User: The target is a bacterial DUF4325 domain-containing protein: MTFFALKEFGSVLTGREYGKTIYGTLAEKLVHPAGLDFEGVESMGSSFGDEIVIPIARDQGNKIVVRNANQVITSCLMDIAEENQISIEIELRH

The starting nanobody, numbered sequentially, is: QVQLQESGGGLVQPGGSLRLSCAASGRSVSSLDMSWFRQAPGKEREFVAVATSSGLTKFYADSVQGRFTVSRDDAKNTVYLQMNSLKPEDTAVYYCAIFEDFLRREEPLYWGQGTQVTVSA

The two are predicted to dock like this:
Amino acid sequence: MTFFALKEFGSVLTGREYGKTIYGTLAEKLVHPAGLDFEGVESMGSSFGDEIVIPIARDQGNKIVVRNANQVITSCLMDIAEENQISIEIELRH
Amino acid sequence: QVQLQESGGGLVQPGGSLRLSCAASGRSVSSLDMSWFRQAPGKEREFVAVATSSGLTKFYADSVQGRFTVSRDDAKNTVYLQMNSLKPEDTAVYYCAIFEDFLRREEPLYWGQGTQVTVSA
Repeated sequence: MTFFALKEFGSVLTGREYGKTIYGTLAEKLVHPAGLDFEGVESMGSSFGDEIVIPIARDQGNKIVVRNANQVITSCLMDIAEENQISIEIELRH
Repeated sequence: QVQLQESGGGLVQPGGSLRLSCAASGRSVSSLDMSWFRQAPGKEREFVAVATSSGLTKFYADSVQGRFTVSRDDAKNTVYLQMNSLKPEDTAVYYCAIFEDFLRREEPLYWGQGTQVTVSA
């Protein structure tokens, strides 16, 4: 499984159009199954998250693994999962 | 009164697999988060995995991610832990625990009695 570090795009990840741009960048490199690494990311907006999480999960059986998500990001991810019927596995450190 | 009964523990060689079960009785657990913890000798009890009540979100300790899978069968009031690629470091007593809401970091509502897992050549 390949994890993509989102901190390369900022510590505060918001905006649907920015999400679409980042997904376009990741899509060129995606090897499924793919996961997301939130180390260094402090917050994420739901519209940004929609544009990243949904298309990746749809291309790999409606499932995605994430790691290093803080509580704010975890809550956002859980909302995305429930609204879109995606299975999310969250790796907790320490 | 609610009781949690773990089963499926045992002795296994490194690289082996085990499947733990925890059956709850006394109430339905379908609206609750079901989880696994473990305690190795001389260490504090530590988090292993949670299946949230929706079944859509699962949490794993980084030490077990990719090797362990938590699942639930609400019709049987049971949570499972499939443990693959077992290592000597996984040796512990494994406990089932039930939360009202794991993300809020409240204490578990219920604890099981534990089942021993030993990984040794």

Advisor: Every structure and outcome here is computed, by predicting the complex and assessing its interface, rather than measured.

User: The first candidate carries L56I, T57F and K58F in the binder's CDR2. L56 rests against the target's A81, E82 and Q85, and T57 against M78 and I90. The backbone of L56 hydrogen-bonds to I88, and that of K58 to I88 and I90. Is this an improvement or a regression?

Advisor: A large predicted regression, so the starting design remains the reference. The binder cannot be placed reliably. Two new rings may crowd the backbone pairing with the target's strand.

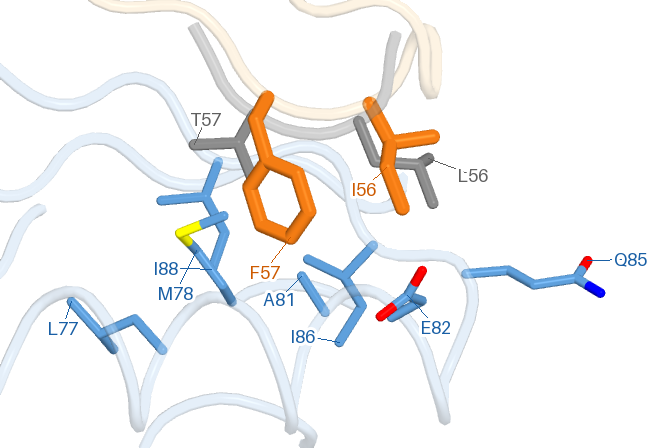
L56I and T57F near the target's M78, A81, E82 and I88, with old side chains gray, new ones orange and target residues blue. Each close-up shows one of several predicted models, with close polar atoms joined by dashes; the text goes by what most predictions agree on, which may be fewer bonds.

User: Next come T52D, L56D and K58S, where CDR2's T52 only grazes the target's M78. What do they do to the strength of the complex?

Advisor: They are predicted to weaken it greatly, leaving no dependable arrangement. Aspartates near the target's nonpolar M78 and acidic E82 are plausible culprits.

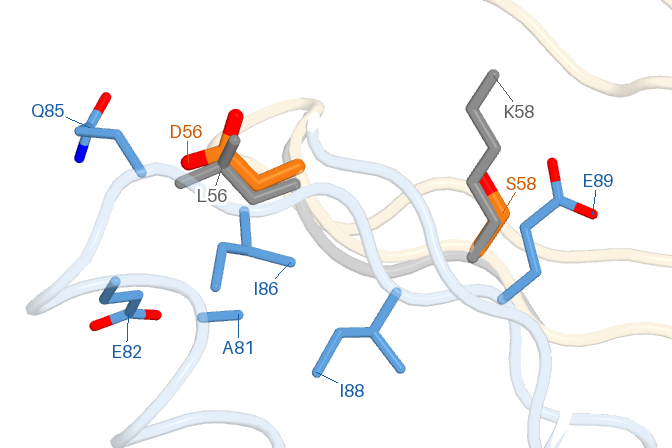
L56D and K58S, laid onto the reference complex, near the target's A81, E82, Q85 and I88.

User: Give me a call on T52V with L56F, at two of those same positions: keep, cut, or indifferent?

Advisor: Keep; predicted binding improves, and this becomes the reference. V52 settles against the target's M78, while F56 retains leucine's contacts and backbone bond. Both probably bury more nonpolar surface against the helix, though their contributions cannot be separated.

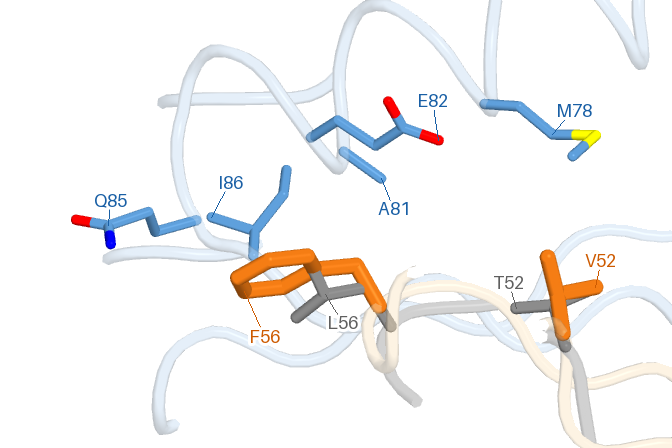
L56F and T52V beside the target's M78, A81, E82 and Q85.

User: Does binding survive F56G, F59Y and L103F intact? CDR2's F59 lies against the target's T74, I90 and L92, and CDR3's L103 against T74 and M78.

Advisor: No, it is predicted to weaken sharply, and the complex becomes uncertain. Glycine removes a packing side chain, while the other two add bulk where space may be short.

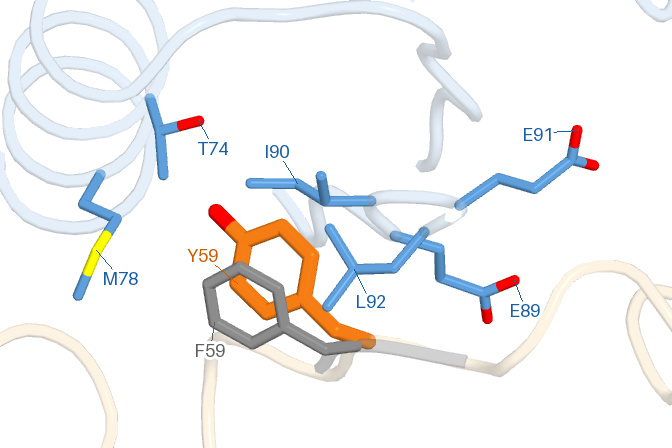
F59Y, laid onto the reference complex, among the target's T74, M78, I90 and L92.

User: Are V52I and T57F likely to hurt the interaction? Both current residues touch the target's M78, and T57 also meets I90.

Advisor: Yes, badly, according to the prediction. F57 reaches the target's T74, L77, M78, I88 and I90, but I52 only brushes M78 and the binder's L103 loses T74. The ring may wedge between helix and strand, displacing neighboring contacts.

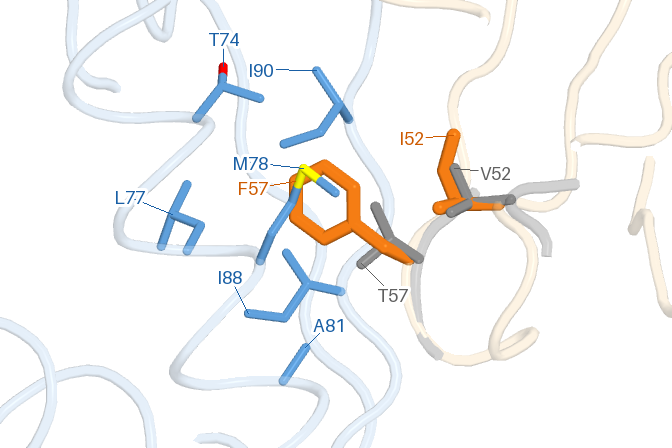
T57F and V52I near the target's T74, L77, M78, I88 and I90.

User: K58R and F59Q alter a strand-pairing residue and the ring beside it. Improvement or regression over the reference?

Advisor: A large predicted regression, with no trustworthy placement. Polar glutamine seems poorly suited to the target's I90 and L92, though arginine may share the blame.

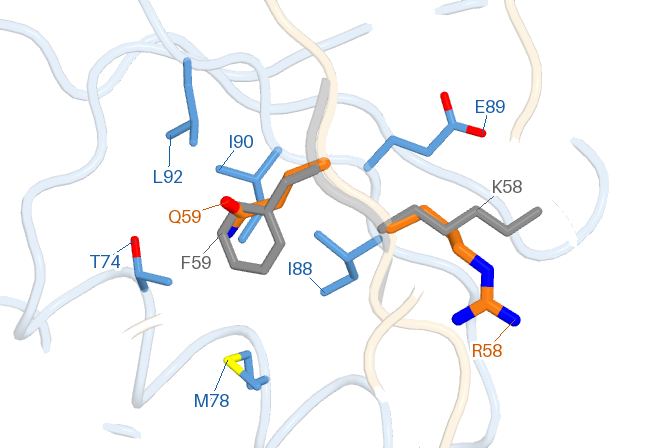
F59Q and K58R, laid onto the reference complex, near the target's T74, I88, I90 and L92.

User: What do F59W and L103M, replacing two residues that touch the target's T74, do to the complex?

Advisor: They weaken it severely in the prediction, and its geometry is unresolved. Both remain hydrophobic, which suggests that shape matters here too.

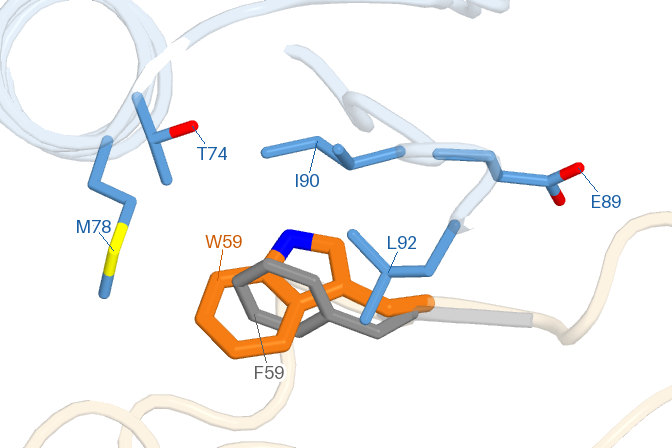
F59W, laid onto the reference complex, near the target's T74, I90 and L92.

User: F56N alone replaces the ring lying on the target's A81, E82 and Q85. Keep, cut, or indifferent?

Advisor: Cut; predicted binding is far worse, with no convincing docking. This isolates position 56: a small polar amide probably cannot replace the ring's cover of the helix end.

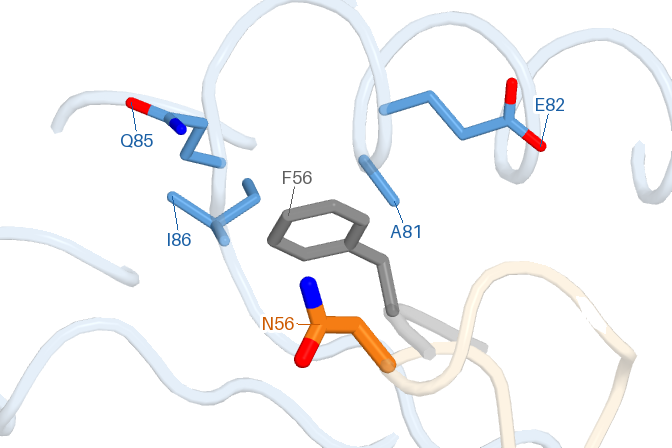
F56N, laid onto the reference complex, beside the target's A81, E82 and Q85.

User: Does binding survive F56W, K58L and L103F, which change the contacts with the target's helix and a residue paired to its strand?

Advisor: No, it is expected to fall steeply, and the model is too uncertain to show contacts. The larger rings may not fit, but no single substitution can be blamed.

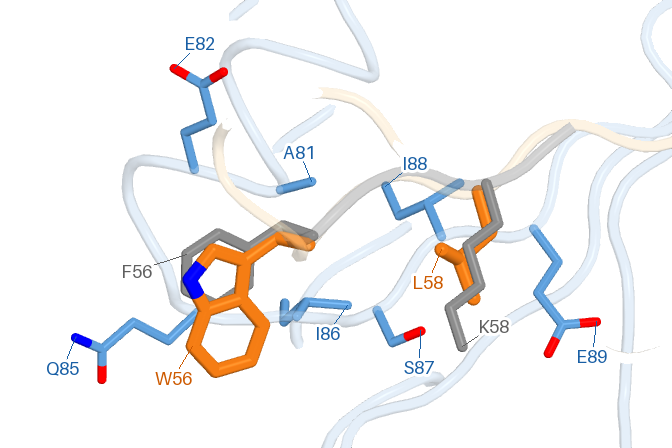
F56W and K58L near the target's A81, E82, Q85 and I88.

User: Would K58G and F59Y, where the binder meets the target's I88, I90 and L92, hurt the interaction?

Advisor: Yes, they likely hurt it greatly, and no clear binding mode emerges. Glycine may loosen the paired backbone, while tyrosine brings a hydroxyl into largely nonpolar surroundings.

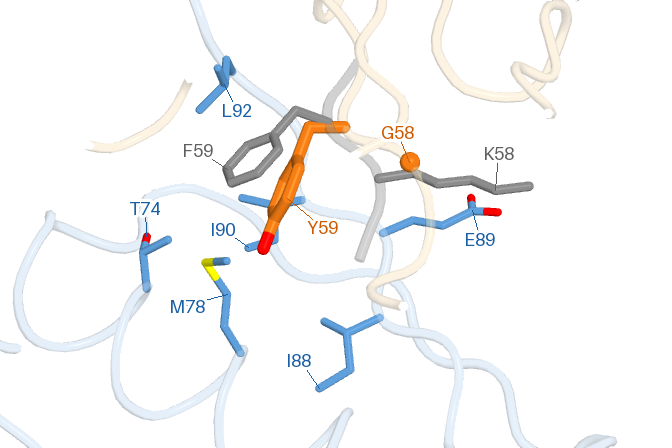
F59Y and K58G, laid onto the reference complex, near the target's T74, I88, I90 and L92.

User: T57S, F59I and L103P change three residues covering the target's T74, M78, I90 and L92. Improvement or regression?

Advisor: A large predicted regression. S57 trades I90 for a hydrogen bond to I88's backbone, I59 trades L92 for M78, and P103 keeps only T74. The binder's F56 leaves the helix and bonds through its backbone to S87, while its R104 forms a salt bridge with the target's D79. These polar gains apparently cannot repay the lost packing.

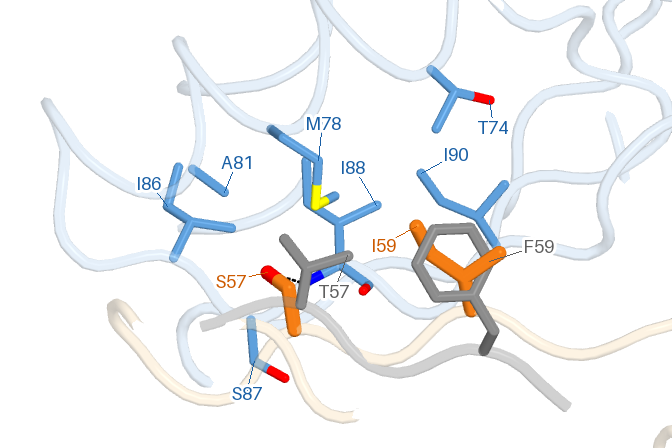
F59I and T57S near the target's T74, M78, I88 and I90.

User: What does T57V do to the strength of the complex? The threonine sits against the target's M78 and I90.

Advisor: It strengthens it in the prediction, giving a new reference. Valine touches the same residues. It has nearly threonine's shape, with a methyl replacing the hydroxyl, which probably suits these nonpolar neighbors better.

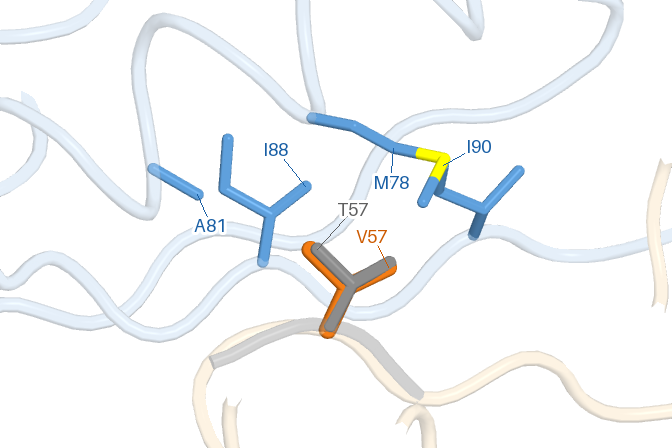
T57V beside the target's M78 and I90.

User: Now V52T, K58H and L103V. V52 touches the target's M78, K58 pairs with I88 and I90, and L103 meets T74 and M78. Your call?

Advisor: Keep; predicted binding improves, and all three enter the reference. The restored T52 only skims M78, H58 preserves the backbone bonds, and V103 adds packing against Q71. The compact valine may fit the helix better, but the credit cannot be assigned.

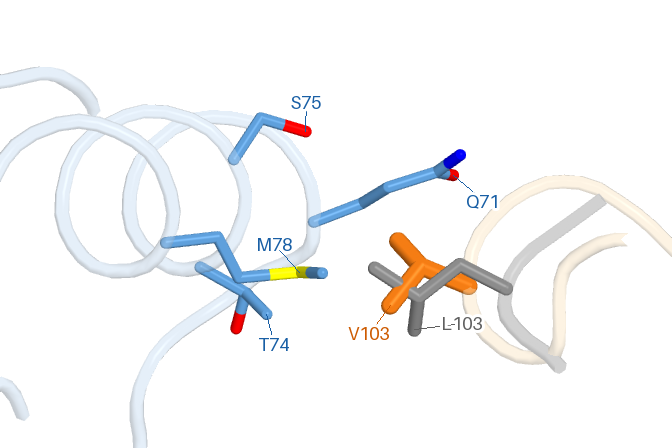
L103V against the target's Q71, T74 and M78.

User: Does binding survive R104H intact? This CDR3 arginine makes only glancing contact with the target's Q71.

Advisor: Yes, predicted binding is about the same, so the reference keeps arginine. Histidine lightly brushes Q71 and S75, suggesting a peripheral position.

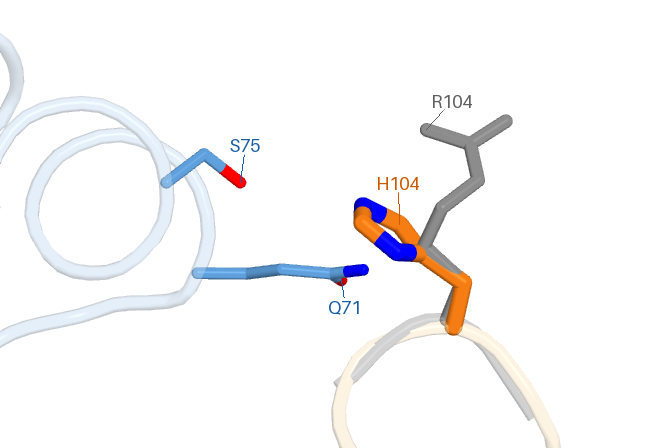
R104H near the target's Q71 and S75.

User: Is R104H combined with F59W and V103T likely to hurt? F59 still covers the target's T74, I90 and L92, and V103 covers Q71, T74 and M78.

Advisor: Yes, a large loss is predicted. W59 keeps the same partners, while T103 retains M78 and gains a backbone bond to Q71 but loses T74. H104 has no lasting contact, and the binder's F56 and F102 lose E82 and L92, respectively. Since R104H alone is neutral, tryptophan's bulk or threonine's polarity is the likelier cause.

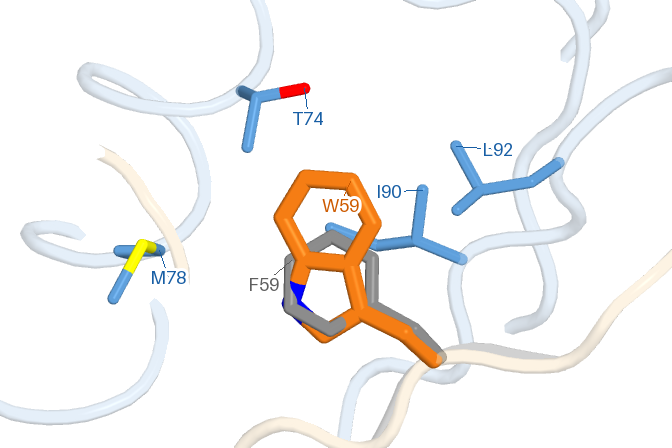
F59W among the target's T74, M78, I90 and L92.

User: F56S and F59L replace the ring on the target's A81, E82 and Q85 and the one on T74, I90 and L92. Improvement or regression?

Advisor: A large predicted regression. S56 keeps only A81 and its backbone bond, L59 loses T74, and the binder's F102 loses L92. A new hydrogen bond from the binder's S54 to E82 apparently cannot compensate for the smaller side chains.

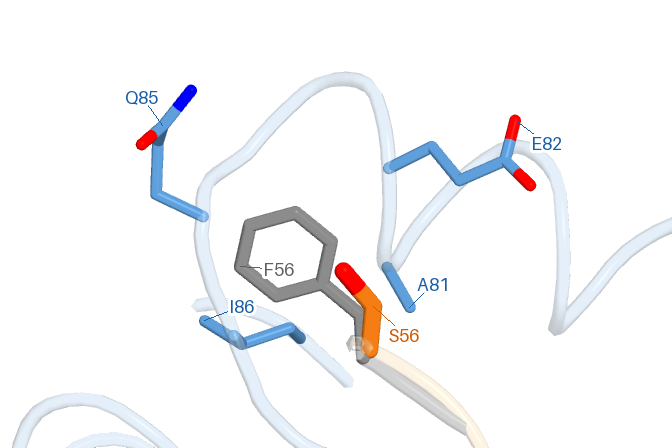
F56S beside the target's A81, E82 and Q85.

User: Which design is best overall, and what does this target want?

Advisor: The best carries L56F, T57V, K58H and L103V, and is predicted to bind far better than the start, with a confidently modelled interface: QVQLQESGGGLVQPGGSLRLSCAASGRSVSSLDMSWFRQAPGKEREFVAVATSSGFVHFYADSVQGRFTVSRDDAKNTVYLQMNSLKPEDTAVYYCAIFEDFVRREEPLYWGQGTQVTVSA

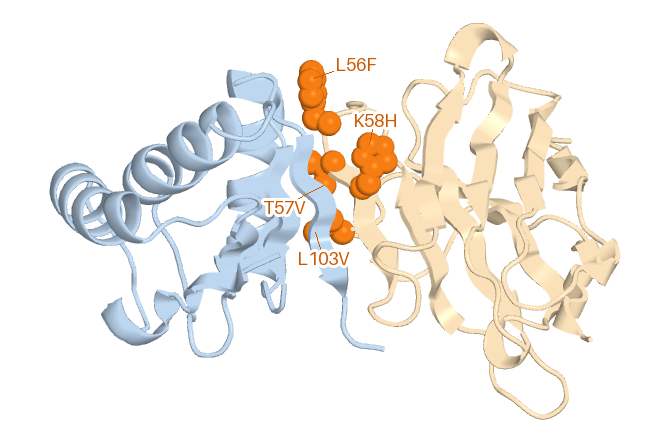
The final complex, with the target pale blue, the binder pale orange and side chains differing from the start as orange spheres.

The predictions favor a binder that pairs with the target's strand and covers the adjoining helix. Binder positions 56, 58, 60 and 62 make backbone hydrogen bonds with the target's I88, I90 and L92. Framework residues Y60 and Q65 meet E89, while F47 and CDR3's F102 pack against L92, though none of these four is varied here.

Among the binder's side chains, the predictions favor phenylalanine at 56 over the helix end, small nonpolar valine at 57 against M78 and I90, and phenylalanine at 59 across T74, I90 and L92. Valine suits 103, lysine or histidine is accommodated at 58, and 104 matters little.

They disfavor small polar residues at 56, a ring at 57, and trading nonpolar packing for polar contacts. Every candidate replacing F59 also fares far worse, although each carries other substitutions too.